The target was a rhodanese domain-containing protein from Campylobacterota.

Target sequence: MFLKDEWTQEELFRNKKILEKEGIKVVVIDTILKPLETIETITYNPYEMNNYPKNTVFVFYCDTGKTTKERIGYYRKKFPNYKCVSLKGGRAYFRPNFQLSDDE

Starting minibinder sequence: NLGLSPEEVFEMYKEASEDNGFDYKKAGLSPKQVYSMVERIMRKLGGSNPKAAIQALINIIMAVLFKDPNATPEQLQAIFNERLQ

The two are predicted to dock like this:
């Protein structure tokens, strides 16, 4: 079983929904000082991110997802007690009006 | 006003760059340029924490240099200014 380096926007929305129902925080980290419109984002601050519960998932984004994908190994070394994932497509391909297909 | 000199901010920037695995010399930014950029980020964030602003600056620099490794300090400044508008 492979550790995922990237989540698509759909995976982010689905996994956040599932994990938060189980009491696991999914925190979307803004590395570029440009918040996403329709989801809460937290500005990258490595001096305070280790204060989150150990089971927290950090999802990092940049302009197009390329830098955060390249740096995922760095984030995992910096935050070894946390799952670290890159948002595929970054802010540029983020769809503000996206809604999960809720067929359950 | 950061309450710190440009030289003090530059030392913090050098240290944070090393922590990020980034060679600060590749950006070619002077202490005055770094100071100005950090101060502007702090105003945008509405905070007083220069350490977090320095991390944000480094992230922006790395993103620009990843796309254009030969960007000059003047080009970095211009892209930075555009991103903070």
């Amino acid at each position: 079983m492979f550790l995922k380096d990237e989540w698509t926007q759909e995976e982010l929305f689905r996994n956040k929904k599932i994990l938060e129902k189980e009491g696991i925080k999914v925190v979307v980290i803004d590395t570029i000082l440009k918040p996403l419109e329709t989801i809460e984002t937290i500005t990258y601050n490595p001096y305070e991110m280790n204060n989150y519960p150990k089971n927290t998932v950090f999802v990092f984004y940049c302009d197009t997802g390329k830098t955060t994908k390249e740096r995922i190994g760095y984030y995992r070394k910096k935050f070894p007690n946390y799952k670290c994932v890159s948002l595929k497509g970054g802010r540029a391909y983020f769809r503000p009006n996206f809604q999960l297909s809720d067929d359950e | 006003n950061l309450g710190l000199s440009p030289e003090e901010v530059f030392e913090m920037y050098k240290e944070a760059s090393e922590d990020n695995g980034f060679d600060y010399k590749k950006a070619g930014l002077s202490p005055k340029q770094v100071y100005s950029m950090v101060e502007r980020i702090m105003r945008k964030l509405g905070g007083s924490n220069p350490k977090a602003a320095i991390q944000a600056l480094i992230n922006i620099i790395m993103a620009v240099l990843f796309k254009d490794p030969n960007a000059t300090p003047e080009q970095l400044q211009a892209i930075f200014n555009e991103r903070l508008q």

All structures and binding outcomes here were computed, and none was backed by an experiment.

The first trial made A16Y+I60K, and predicted binding went down sharply. The binder's Ala16, in helix 1, had no steady contact with the target, while Ile60, in helix 3, rested against target Leu33. The variant could not be placed reliably on the target. Putting a charged lysine against a leucine was a plausible cause, but the two edits were not separated.

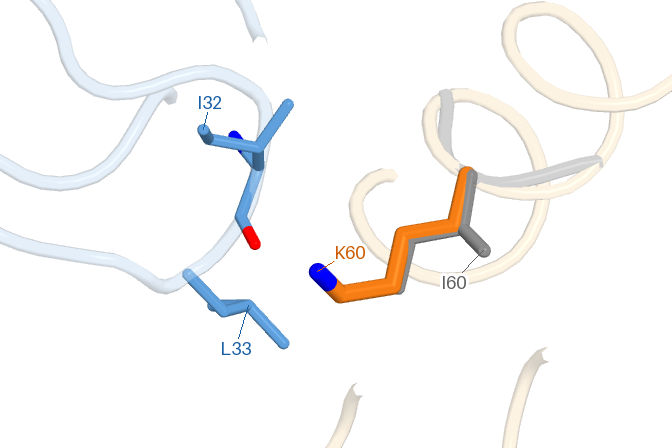
I60K laid onto the earlier design's pose near target Ile32 and Leu33, with the old side chain gray, the new one orange and the target's residues blue. Here and below, any dashes link polar atoms that lie close in one sampled model; the description keeps to bonds found in a majority of the models.

What F66K did to predicted binding, relative to the current lead (still the starting design), was reduce it greatly. The binder's Phe66, in helix 3, had lain against the target's Lys66, and without it no convincing complex emerged. An aromatic ring can cover the hydrocarbon stretch of a lysine, whereas a second lysine probably brought repulsion.

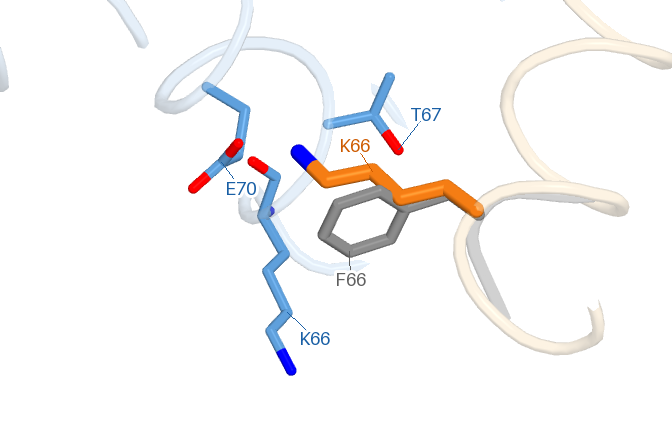
F66K laid onto the earlier design's pose, with target Lys66, Thr67 and Glu70.

After I60F, the predicted affinity was much lower. The packing of binder Ile60 against target Leu33 gave way to an uncertain binding mode. Phenylalanine is also hydrophobic, so the position seemed to care about size and shape as well.

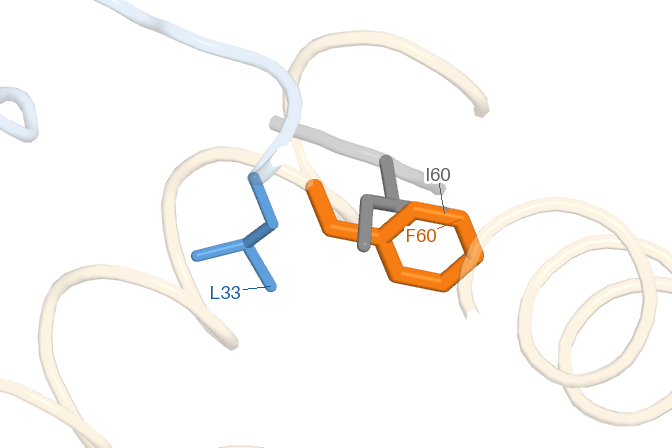
I60F beside target Leu33.

Next came G47W, and the predicted outcome was a large gain of affinity. Gly47, in a binder loop, had made no steady contact, but tryptophan reached target Thr43 and Asn45. Binder Ala52 also met target Tyr47. The broad indole surface apparently outweighed the losses: binder Ile41 left target Leu33, and the hydrogen bond from binder Gln55 to target Tyr47 disappeared, as did a backbone hydrogen bond between binder Asn20 and target Arg71. This variant became the current lead.

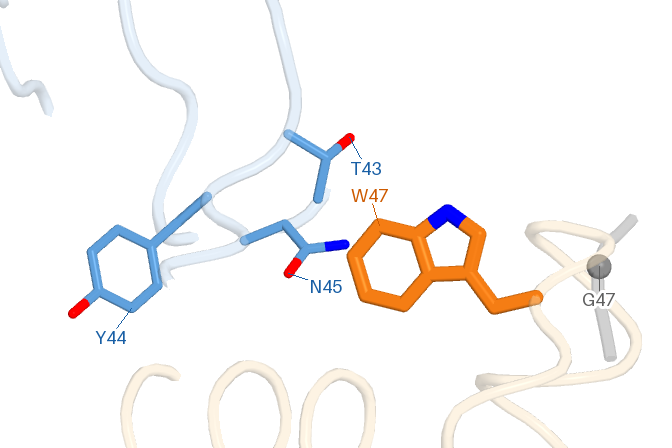
G47W with target Thr43, Tyr44 and Asn45.

Variant K51H behaved as a compromised binder in the prediction. Histidine touched target Tyr47, as Lys51 in the binder's helix 3 had, but binder Asn20 no longer packed against target Tyr74. The long, flexible lysine may have fitted the tyrosine better than a short ring did.

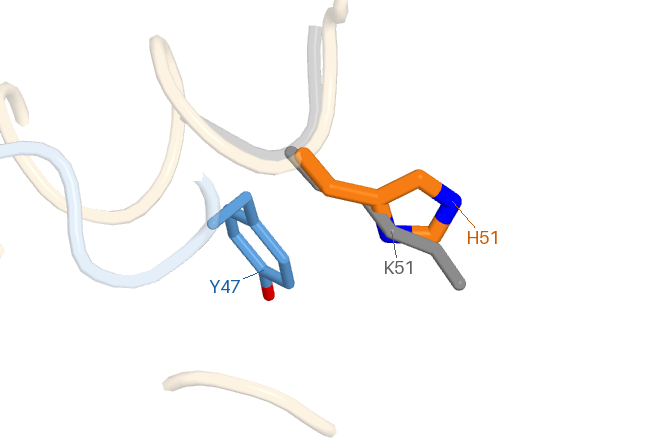
K51H next to target Tyr47.

With K51V+R83W, computed binding fell steeply. Besides replacing the lysine on target Tyr47, this trial removed the binder's Arg83 from helix 4. That arginine had formed a salt bridge with target Asp63, hydrogen-bonded to the backbone of Ile32 and lain along Ile32, Leu33 and Lys34, despite the last one's like charge. No dependable pose remained. Tryptophan could not supply the salt bridge, although either edit might have caused the drop.

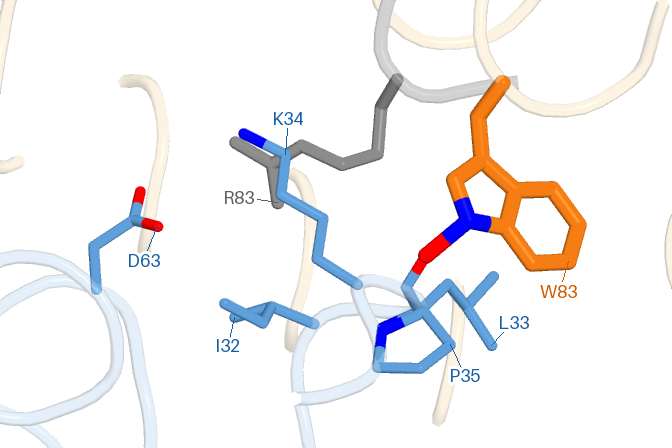
R83W with target Ile32, Leu33, Lys34, Pro35 and Asp63.

The effect of N20D+W47M on predicted binding was to cut it severely. Asn20, in the binder's helix 1, had hydrogen-bonded to target Arg71 and Tyr74, while Trp47 covered target Thr43 and Asn45. The variant's placement was unresolved. Aspartate lacks asparagine's side-chain hydrogen-bond donor and methionine lacks the flat ring, so both edits were suspects.

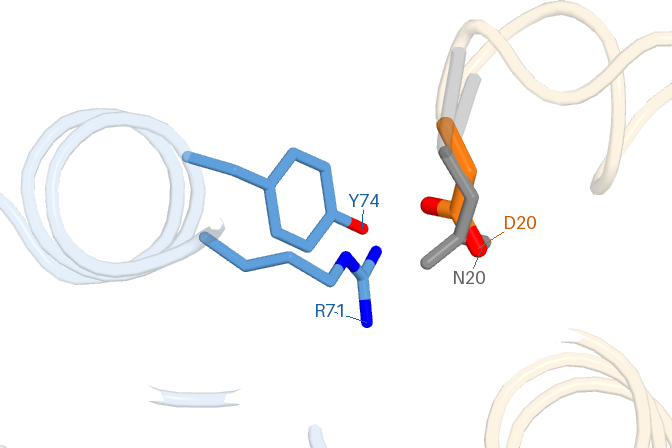
N20D laid onto the earlier design's pose, with target Arg71 and Tyr74.

After L45I, the modelled affinity was far lower. Leu45, in the binder's helix 2, had sat against target Leu33, and the isoleucine variant had no trustworthy pose. Branching closer to the backbone may have disturbed the helix or its packing, but the contacts did not explain so large an effect.

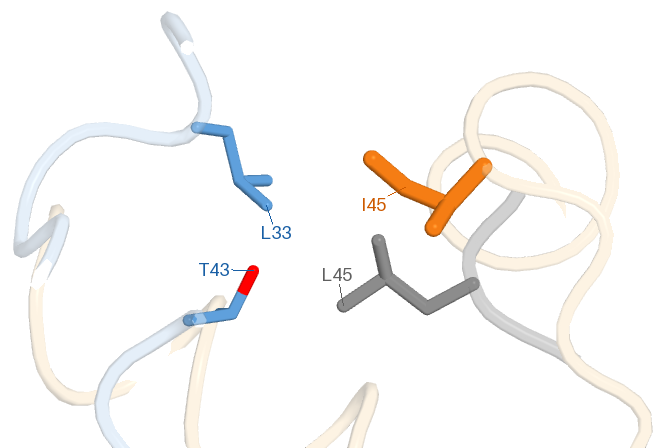
L45I near target Leu33 and Thr43.

For K51E, the predicted outcome was a loss of affinity. Glutamate still leaned on target Tyr47, so the contacts offered no clear reason. Together with the histidine result, this suggested that the tyrosine ring preferred a long, positively charged neighbor.

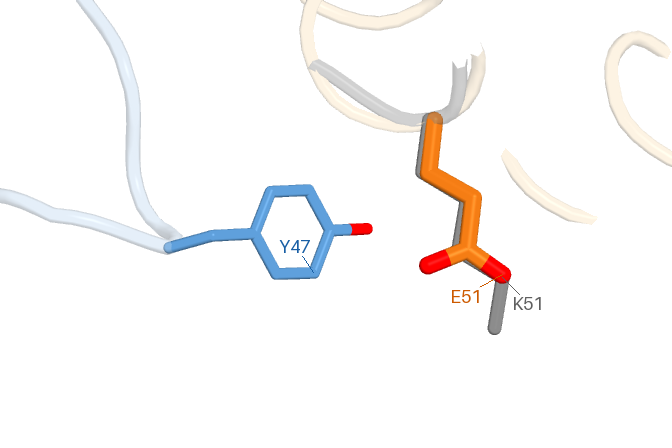
K51E beside target Tyr47.

Variant L45Q was predicted to be a much weaker binder. Glutamine kept the contact with target Leu33 and added a hydrogen bond to Thr43. The contacts lost with G47W returned, but binder Trp47 came off target Asn45. The extra hydrogen bonds apparently did not pay for a polar amide beside Leu33 and a less well seated tryptophan.

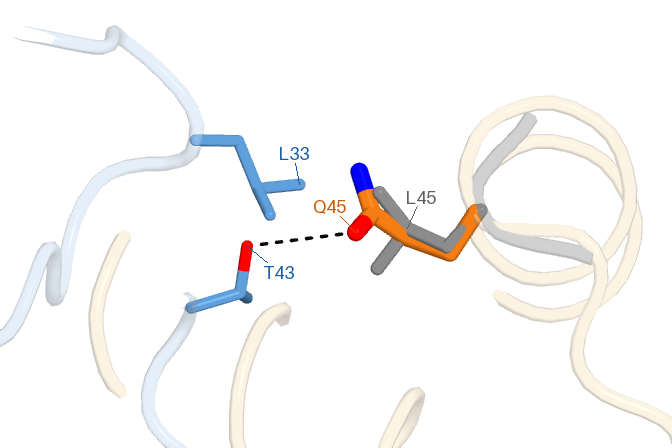
L45Q with target Leu33 and Thr43.

When D19E+M62F was made, predicted binding went up substantially. In the binder's helix 1, Glu19 kept aspartate's hydrogen bond to target Tyr74 and salt bridge to Lys78, and its longer chain also packed against both. In helix 3, Phe62 kept methionine's contact with target Arg71 and added Thr67. Binder Ala63 and Phe66 also reached Thr67, and binder Asn59 gained a hydrogen bond to target Tyr75. Both edits joined G47W in the current lead, though this trial alone could not divide the credit.

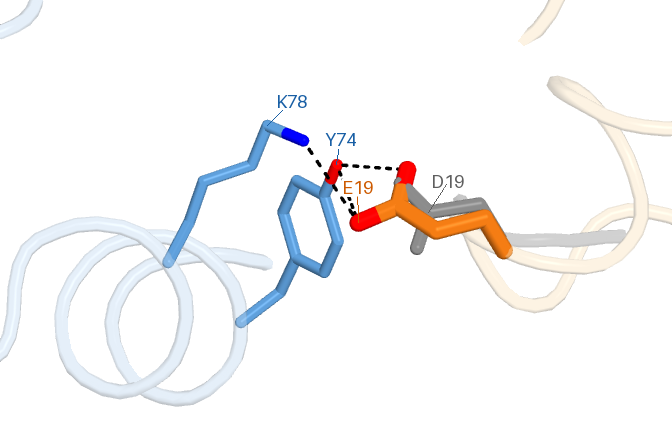
D19E with target Tyr74 and Lys78.

What E19D did, relative to the current lead, was reduce predicted binding sharply. Aspartate retained the salt bridge to target Lys78 but lost the hydrogen bond to Tyr74 and the packing against both. Because Phe62 stayed, this reversal showed that Glu19 mattered in its own right, probably through the reach of its extra methylene.

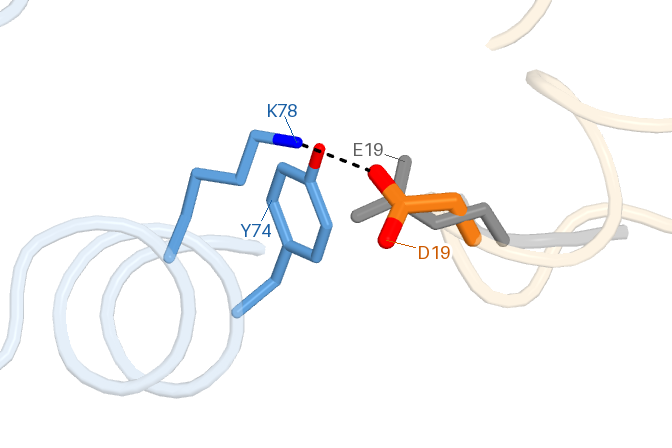
E19D with target Tyr74 and Lys78.

After I60Q, the expected affinity was much lower. Glutamine touched target Ile32 as well as Leu33, yet binder Glu19 lost its hold on target Tyr74 and its packing against Lys78. A polar group on this hydrophobic patch may have shifted the binder enough to loosen helix 1.

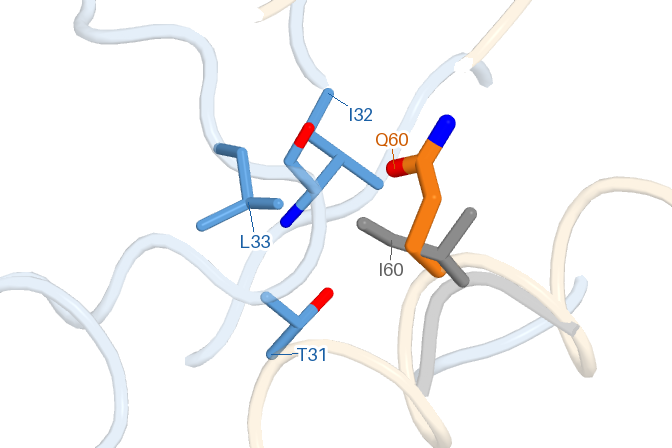
I60Q near target Thr31, Ile32 and Leu33.

For L45P, the prediction was a large loss of affinity. In the current lead, binder Leu45 only grazed target Leu33 and Thr43, yet the proline variant could not be positioned with any certainty. Proline lacks the backbone NH that a helix uses, so distortion of helix 2 was a likely cause.

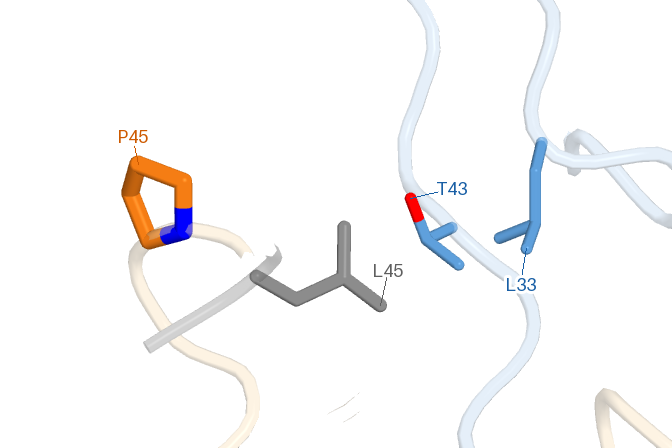
L45P laid onto the earlier design's pose, with target Leu33 and Thr43.

Variant F62L behaved as a poorer binder in the model. Leucine stayed on target Arg71 but did not reach Thr67. Binder Ala63 and Phe66 also left Thr67, and the hydrogen bond from binder Asn59 to target Tyr75 vanished. These contacts had arrived with D19E+M62F, which suggested that the aromatic ring helped seat helix 3.

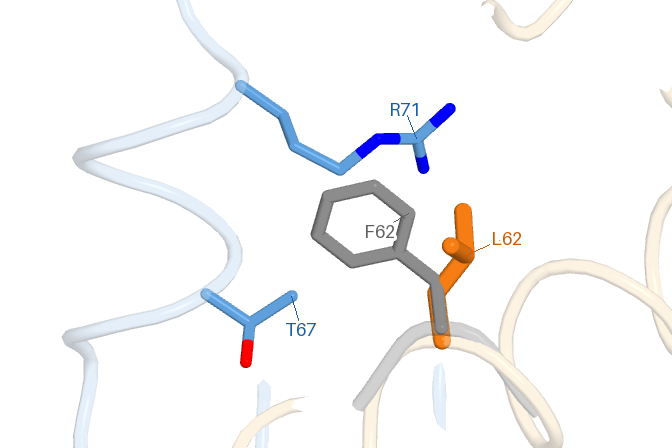
F62L with target Thr67 and Arg71.

With A63D, predicted binding went up. The binder's Ala63, in helix 3, had simply touched target Thr67, whereas aspartate also hydrogen-bonded to it and packed against Ile32. The new carboxylate lay close to the target's own Asp63, but binder Lys67 formed a salt bridge with that target residue, perhaps offsetting the repulsion. Binder Phe62 and Phe66 lost contact with Thr67, and binder Arg83 lost its hydrogen bond to the Ile32 backbone. The edit was carried into the current lead.

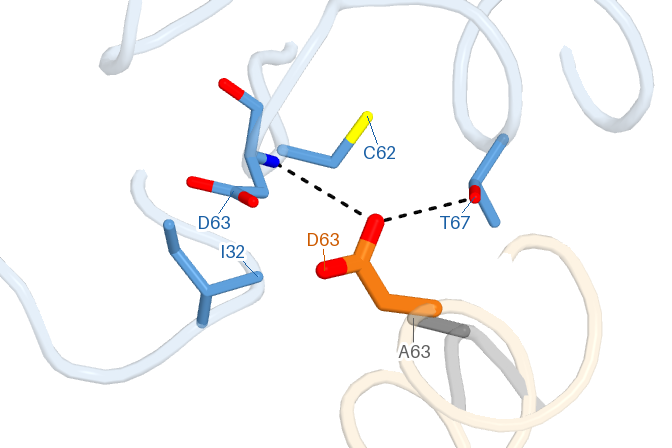
The binder's A63D with target Ile32, Cys62, Asp63 and Thr67.

The effect of N20W was to reduce computed binding greatly. Tryptophan spread over target Arg71, Tyr74 and Tyr75 and made a backbone hydrogen bond with Arg71, but asparagine's side-chain hydrogen bonds were gone. Binder Glu19 also lost Tyr74, and binder Asn59 lost its bond to Arg71. The bulky ring probably disrupted this polar network. Renewed contacts with target Thr67 and a salt bridge from binder Glu82 to target Lys34 did not compensate.

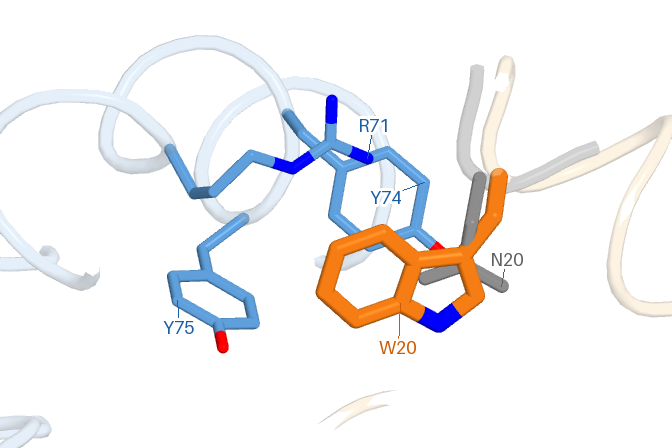
N20W with target Arg71, Tyr74 and Tyr75.

The best design overall carried D19E+G47W+M62F+A63D. It had a confidently modelled interface and was predicted to bind far better than the start.

Final sequence: NLGLSPEEVFEMYKEASEENGFDYKKAGLSPKQVYSMVERIMRKLGWSNPKAAIQALINIIFDVLFKDPNATPEQLQAIFNERLQ

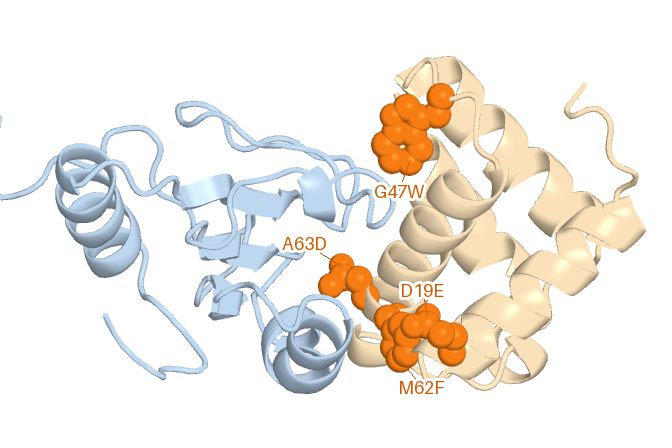
The whole final complex, with the target pale blue, the binder pale orange and the side chains that differ from the start as orange spheres.

Taken together, the predictions favored aliphatic side chains of a particular shape around target Ile32 and Leu33, namely isoleucine at binder position 60 and leucine at 45. They favored aromatic rings elsewhere: Trp47 over target Thr43 and Asn45, Phe62 on target Arg71, and Phe66 along target Lys66 and Glu70. The target's Arg71, Tyr74, Tyr75 and Lys78 were best served by a polar network, with a long acid at binder position 19 and a small amide at 20, supported by the unedited Asn59. Lysine at 51 suited target Tyr47, and aspartate at 63 suited target Thr67 with binder Lys67 nearby. Binder Arg83 looked worth keeping, although it was only changed as part of a pair.

The predictions disfavored polar or bulkier residues at binder position 60, isoleucine, glutamine or proline at 45, histidine or glutamate at 51, and lysine at 66. They also went against a shorter acid at 19, leucine at 62 and a large ring at 20. Added contacts tended not to help when they came at the cost of Glu19's hold on target Tyr74 or the seating of the binder's Trp47.